# Designing a minibinder against CsgC

The target is the curli assembly protein CsgC from Pollutimonas.

Target sequence: MVADSNIQVWLETFAKAQPAVVVPYVRSSADTTLRYKVRTVKKSDTGKTVIGQGGVVTVLANVPAALSHMSLSRTPNDECEIDLVLSEAGAADRNYHFKCPD

Starting binder sequence: EEERRGRLEAEFRAEEVKRFVRLVIRELRDIDPDVRRYLEEVIREADRKVRRIRLEDNEVWFKFDGFEFWVKFENPAQLRVVRRIFRRVAQ

Predicted starting complex, target first:
Amino acid sequence: MVADSNIQVWLETFAKAQPAVVVPYVRSSADTTLRYKVRTVKKSDTGKTVIGQGGVVTVLANVPAALSHMSLSRTPNDECEIDLVLSEAGAADRNYHFKCPD
Amino acid sequence: EEERRGRLEAEFRAEEVKRFVRLVIRELRDIDPDVRRYLEEVIREADRKVRRIRLEDNEVWFKFDGFEFWVKFENPAQLRVVRRIFRRVAQ
Repeated sequence: MVADSNIQVWLETFAKAQPAVVVPYVRSSADTTLRYKVRTVKKSDTGKTVIGQGGVVTVLANVPAALSHMSLSRTPNDECEIDLVLSEAGAADRNYHFKCPD
Repeated sequence: EEERRGRLEAEFRAEEVKRFVRLVIRELRDIDPDVRRYLEEVIREADRKVRRIRLEDNEVWFKFDGFEFWVKFENPAQLRVVRRIFRRVAQ
């Protein structure tokens, strides 16, 4: 059994970039080291795109940490989802699912 | 040759990573614009230390010092082209 830190995850969008850049952030109530895997699936009229990024981030207590950044082209009819997995030693993986921001 | 649908993996010099990526972009006619842009990012990271490319199943992984990227190629014809380019660059 692992007493998990209170972990918050969210996406920020930097729409000034062309295309817009989406960044997942994490904040933990305790110092921790997380392995992350971000997977983006976009389906449009022209096909399906699956891309991803991964790495390790050291997160200081209560300091937001950026995990990766993604440039995403959006069209009105696409379906776009982002899956994030956070792994911490000795704990079960945490899974997060987002619809891509507009 | 390793396994069927097998894993190909090698370490590359920066110019070899750039060549691999440029060839993939050039030879895949129907590459998704987001994938193309993503691969162009790989070129910008290629001067980092620890440059490995791995092909396993239908995914291409680019591993650098502290980062990794991957792209899934669902079209078998695209995957065959990517594997051929890998072998050509890796010798």

All structures and binding outcomes here are computer predictions, not measurements.

## Variant 1

Q: The binder's Asp34, in helix 2, forms a salt bridge with target Lys42 and hydrogen-bonds to target Ser73. True or false: with D34Q, predicted binding falls below that of the starting design.

A: False; it stays about the same, and the starting design is kept. Gln34 gives up those bonds and lies against target Ile51 and Leu72. The binder's Asp32 takes over the pairing with Lys42, which may offset the loss.

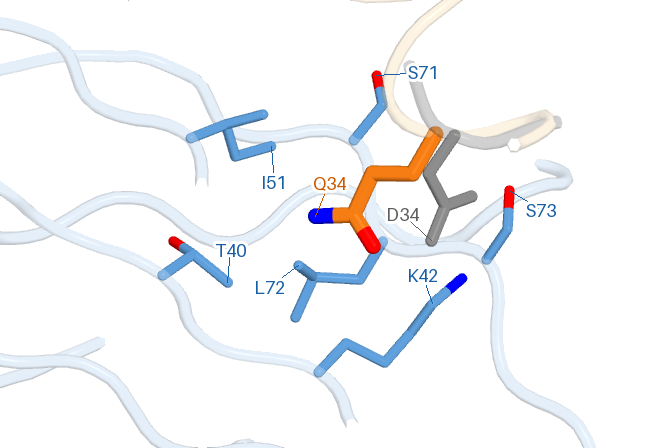
D34Q near target Lys42, Ile51, Leu72 and Ser73, with the old side chain in gray, the new one in orange and target residues in blue. In every panel, a dashed line is a polar contact in that particular model; the description keeps to bonds found in a majority of the models.

## Variant 2

Q: The binder's Asp57 is in a loop with no lasting target contact, while its Lys72, on strand 4, pairs backbones with target Val50 and sits near target Arg39. Is predicted binding preserved in D57G/K72E?

A: Preserved and greatly improved, so both mutations are carried forward. Glu72 keeps the backbone pairing and forms a salt bridge with Arg39, while Gly57 stays off the target. Turning repulsion between like charges into attraction is the likely reason, though neither mutation is tested alone.

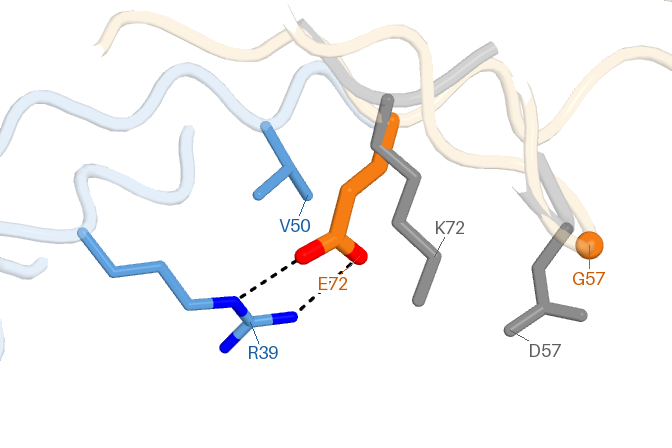
D57G/K72E, with target Arg39 and Val50.

## Variant 3

Q: The binder's loop residue Asp32 pairs with target Lys42 and hydrogen-bonds to target Thr49. If we make D32Y, do we lose predicted affinity?

A: Yes, it falls, and Asp32 stays. Tyr32 still rests on Thr49 and hydrogen-bonds to target Thr46, but the original polar bonds are gone. A small acid seems to suit this spot beside a lysine better than a bulky, neutral ring.

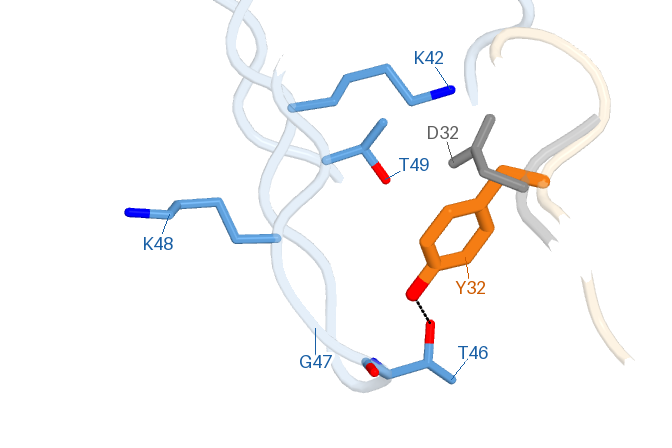
D32Y, with target Lys42, Thr46 and Thr49.

## Variant 4

Q: Glu2, near the binder's N-terminus, makes no sustained contact with the target. Should E2P be considered a predicted gain-of-binding variant?

A: No, it is neutral and is not kept. Pro2 is also away from the interface, which probably explains why losing a charge and stiffening the backbone matter so little.

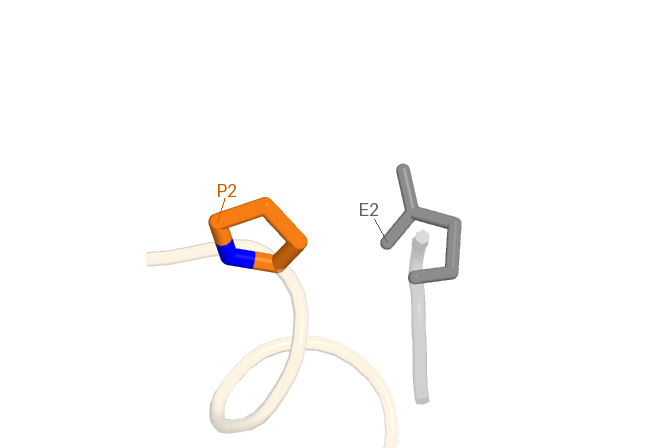
E2P, with the old binder laid onto the new pose and no target residue near enough to draw.

## Variant 5

Q: The binder's Phe67, on strand 4, rests against target Gly54. True or false: with F67L, the binder is predicted to bind less well than the best design so far.

A: False; it is expected to bind about as well, and Phe67 stays. Leu67 leans on target Gln53 instead, suggesting that the aromatic ring offers little that a smaller hydrophobic group cannot.

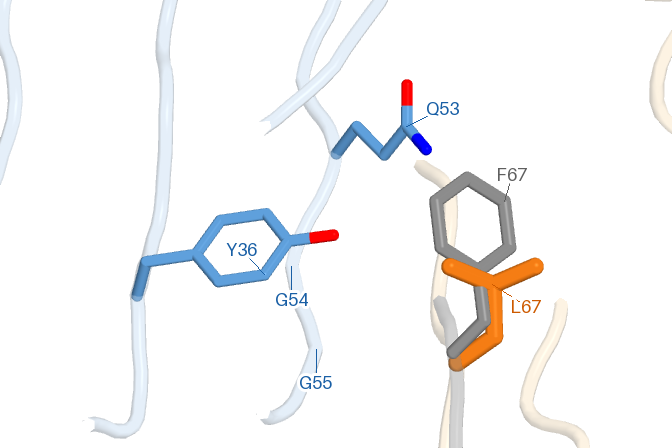
F67L, with target Gln53, Gly54 and Gly55.

## Variant 6

Q: The binder's Gly66, in the loop before strand 4, only grazes target Gly54, Gly55 and Val56. Is predicted binding preserved in G66A?

A: No, it is reduced, so Gly66 remains. Ala66 sits against Val56, and the contacts do not readily explain the drop. The loop may need a backbone shape that glycine adopts more easily.

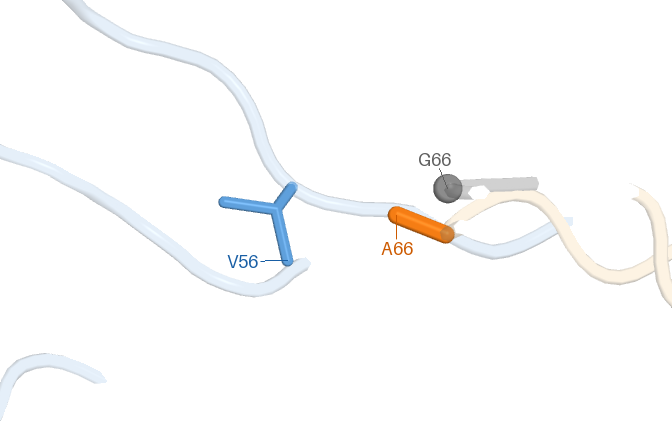
G66A, with target Val56.

## Variant 7

Q: The binder's Glu68, on strand 4, lies against target Gly54 and shares a backbone hydrogen bond with it. If we make E68Q, do we lose predicted affinity?

A: No, it holds, though the mutation is not adopted. Gln68 makes the same contacts. Backbone pairing does not require a charged side chain, so the acid appears dispensable.

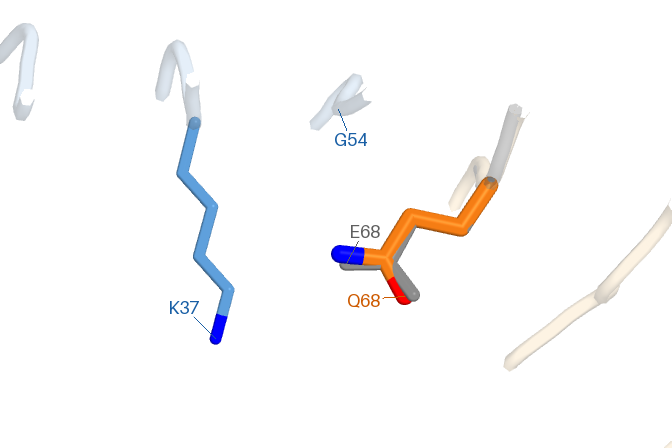
E68Q, with target Lys37 and Gly54.

## Variant 8

Q: The binder's Trp70, on strand 4, covers target Lys37, Gly52 and Gln53 and pairs backbones with Gly52. Should W70I be considered a predicted gain-of-binding variant?

A: No, modelled binding drops sharply, and Trp70 is retained. Ile70 keeps the backbone bond and touches Lys37 and Gly52, but no longer Gln53. Glycine leaves the face of a strand open, and a broad, flat ring probably fills that space much better than a compact, branched side chain.

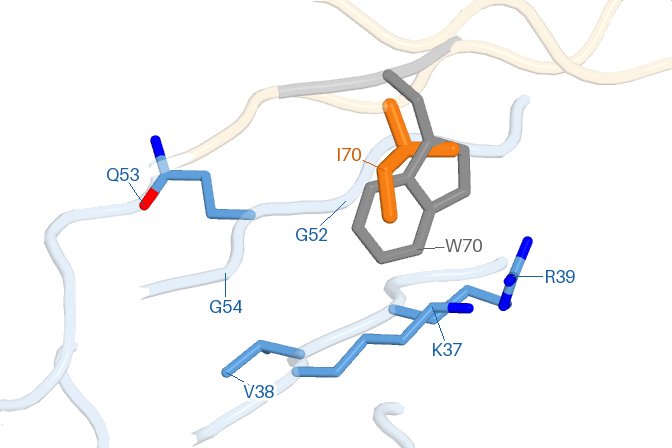
W70I, with target Lys37, Gly52 and Gln53.

## Variant 9

Q: The binder's Glu72 forms a salt bridge with target Arg39 and pairs backbones with target Val50. True or false: with E72D, predicted binding is weaker than in the best design so far.

A: True, it is weaker, and Glu72 stays. Asp72 holds on to Val50 but loses the salt bridge. It has the same charge and is one methylene shorter, so reach seems to matter here too.

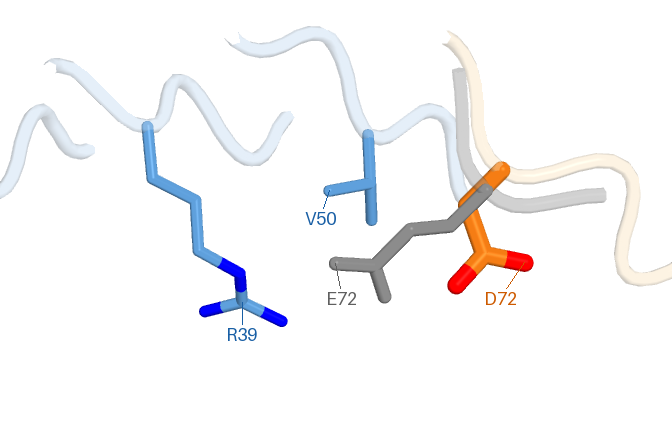
E72D, with target Arg39 and Val50.

## Variant 10

Q: The binder's Tyr38, in helix 2, contacts target Ile51, Gln53 and Met70 and hydrogen-bonds to the backbone of target His69. Is predicted binding preserved in Y38Q?

A: Preserved and improved, making this the best design so far. Gln38 still touches Ile51 and hydrogen-bonds to Gln53 and the backbone of target Gly52. The binder's Trp70 also gains contact with target Arg39. A slimmer polar side chain may fit more comfortably against this target strand.

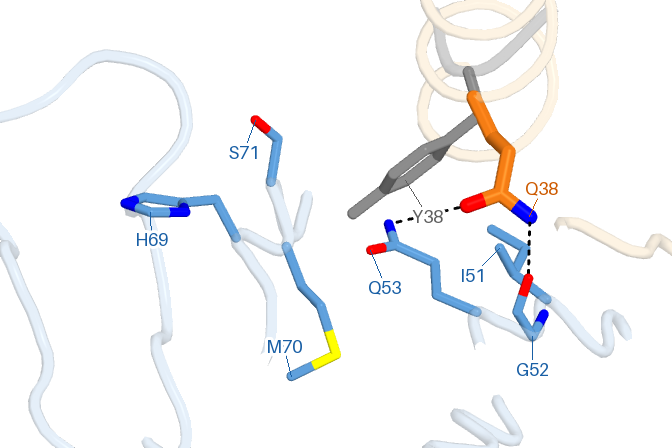
Y38Q, with target Ile51, Gly52, Gln53, His69 and Met70.

## Variant 11

Q: On the binder's strand 4, Glu68 pairs backbones with target Gly54, and Glu72 forms a salt bridge with target Arg39. If we make E68R/E72K, do we lose predicted affinity?

A: Yes, it falls steeply, and both glutamates stay. The backbone pairing survives, but the salt bridge disappears and the binder's Trp70 loses contact with target Lys37. Added positive charge probably suits a surface bearing Lys37 and Arg39 poorly, although the effects of the two mutations cannot be separated.

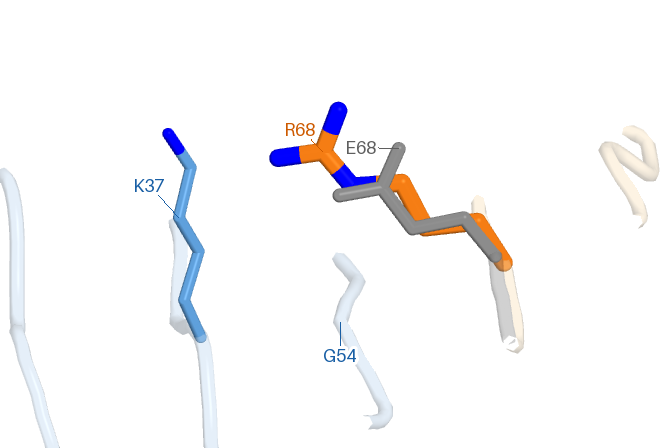
E68R, with target Lys37 and Gly54.

## Variant 12

Q: The binder's Gln38 touches target Ile51 and hydrogen-bonds to Gly52 and Gln53, while its Phe67 now just brushes target Gly54 and Gly55. Should Q38H/F67R be considered a predicted gain-of-binding variant?

A: Yes, it gains in the model, and both mutations are carried forward. His38 lies along Ile51, Gly52 and Gln53, keeping the bond to the Gly52 backbone. Arg67 hydrogen-bonds to Gln53 and the Gly54 backbone, which phenylalanine's side chain cannot do. Either mutation could contribute.

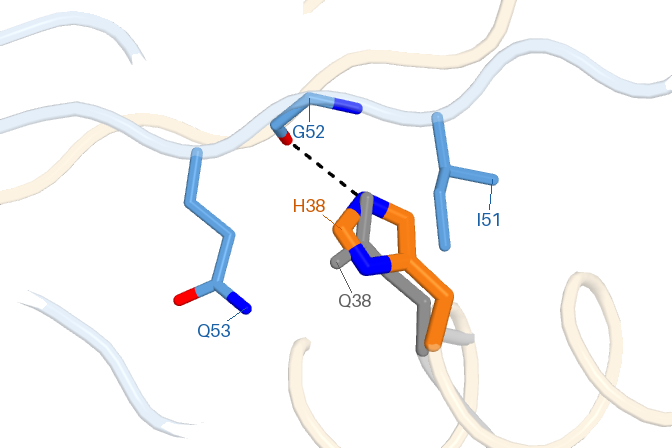
Q38H, with target Ile51, Gly52 and Gln53.

## Variant 13

Q: The binder's His38 lies along target Ile51, Gly52 and Gln53, while its Glu59, on strand 3, has no regular target contact. True or false: H38Q/E59T is predicted to bind less well than the best design so far.

A: False; the prediction is about level, and neither mutation is kept. Gln38 trades packing for a hydrogen bond to Gln53, and Thr59 stays clear of the target. This hints that Arg67 accounts for more of the previous gain than His38 does.

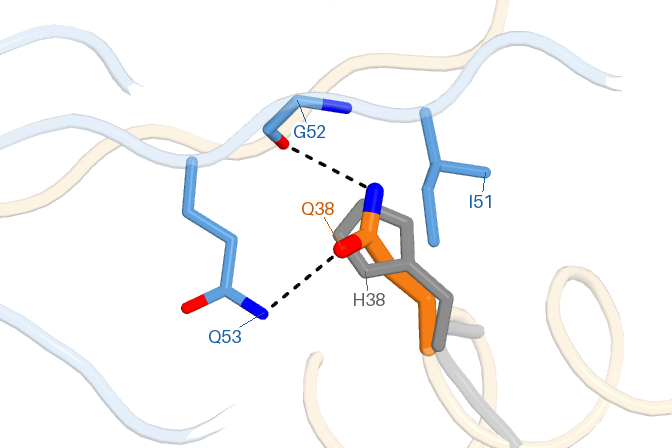
H38Q, with target Ile51, Gly52 and Gln53.

## Variant 14

Q: The binder's Val71, on strand 4, only skims target Val50 and Ile51. Is predicted binding preserved in V71A?

A: Yes, essentially, and Val71 stays. Ala71 is similarly peripheral. The salt bridges from binder Asp32 and Glu72 drop out of this model, while binder Gly66 gains a backbone bond to target Val56. That bond may compensate, but the result cautions against reading too much into any single salt bridge.

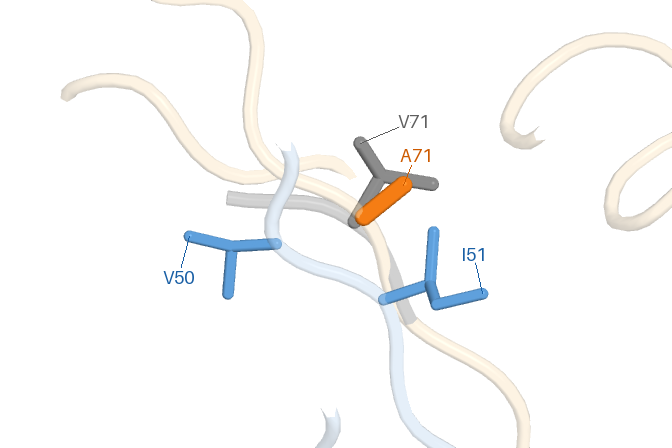
V71A, with target Val50 and Ile51.

## Variant 15

Q: The binder's terminal Glu1 is off the interface, and its His38 rests on target Ile51, Gly52 and Gln53. If we make E1D/H38Q, do we lose predicted affinity?

A: No, it is maintained, and the best design so far is unchanged. Asp1 makes no lasting contact, while Gln38 again hydrogen-bonds to Gly52 and Gln53. Histidine and glutamine look roughly interchangeable here.

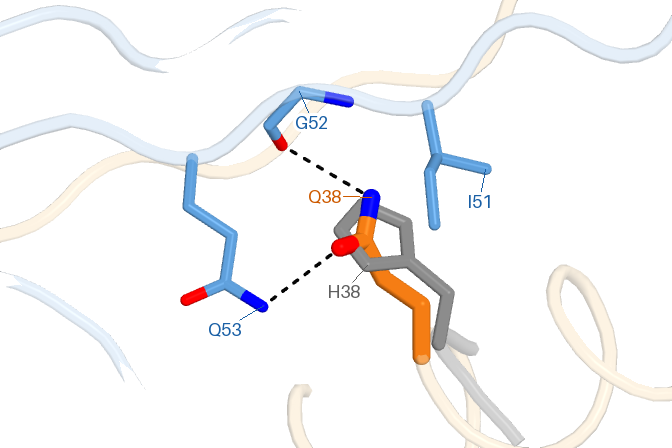
H38Q, with target Ile51, Gly52 and Gln53.

## Variant 16

Q: The binder's Glu41, in helix 2, has no persistent target contact. Should E41Q be considered a predicted gain-of-binding variant?

A: No, it is neutral and is set aside. Gln41 does hydrogen-bond to target Gln53 and the backbone of target His69. Such bonds may simply replace ones to water, for little net benefit.

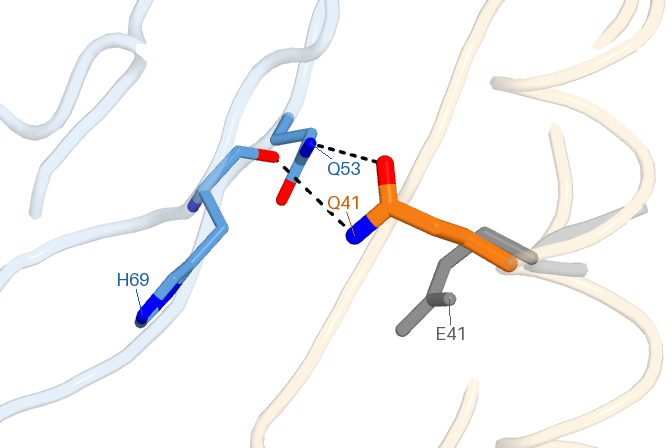
E41Q, with target Gln53 and His69.

## Variant 17

Q: The binder's Arg67 hydrogen-bonds to target Gln53 and Gly54, and its loop residue Glu74 rests against target Lys48. True or false: R67N/E74R is predicted to bind less well than the best design so far.

A: True, and by a wide margin, so neither mutation is kept. The shorter Asn67 loses those hydrogen bonds, and the binder's His38 no longer lies against target Gly52 and Gln53. Arg74 still touches Lys48, placing like charges together. Either mutation, or both, could be responsible.

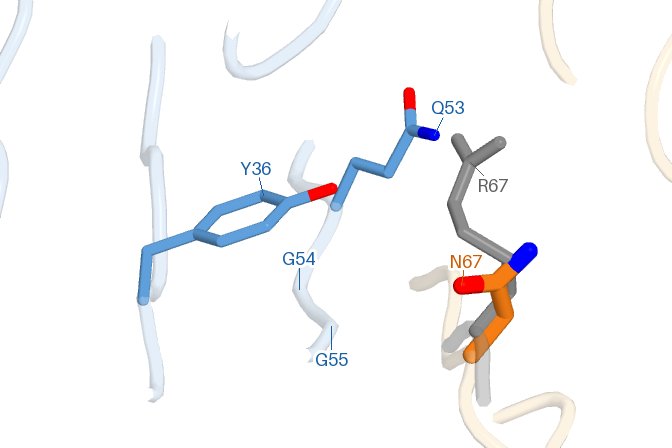
R67N, with target Gln53, Gly54 and Gly55.

## The final design

The best design overall is variant 12, which carries Y38H/D57G/F67R/K72E. It is predicted to bind far better than the starting design, and its interface is modelled with confidence.

Final binder sequence: EEERRGRLEAEFRAEEVKRFVRLVIRELRDIDPDVRRHLEEVIREADRKVRRIRLEGNEVWFKFDGREFWVEFENPAQLRVVRRIFRRVAQ

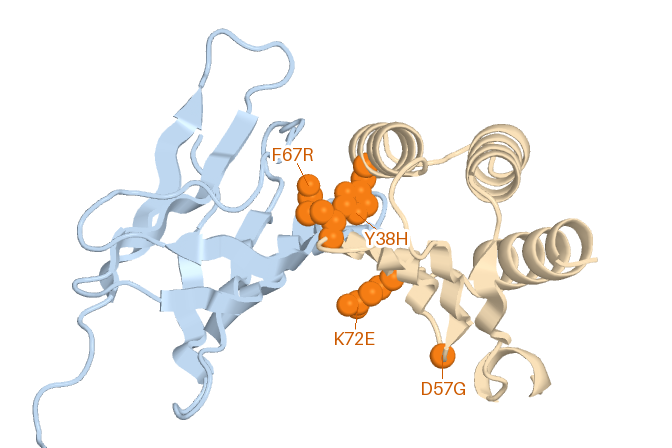
The final complex, with the target in pale blue, the binder in pale orange and side chains that differ from the start as orange spheres.

## What this target wants

The predictions favor a binder strand that pairs with the target backbone at Val50, Gly52 and Gly54, through binder positions 72, 70 and 68. On that strand, they favor tryptophan's broad ring at 70, glutamate at 72 to reach target Arg39, and probably arginine at 67 to hydrogen-bond with target Gln53 and Gly54. Position 68 accepts glutamate or glutamine, and the preceding loop does better with glycine than alanine at 66.

Beside the strand, the models prefer histidine or glutamine to tyrosine at binder position 38, and aspartate to tyrosine at 32, near target Lys42 and Thr49. The binder's Asp34 and Arg37 hold target Ser73, though Asp34 can give way to glutamine.

The predictions argue against replacing the ring at binder position 70 with isoleucine, shortening the acid at 72, and putting positive charge opposite target Arg39 and, less certainly, Lys37 or Lys48.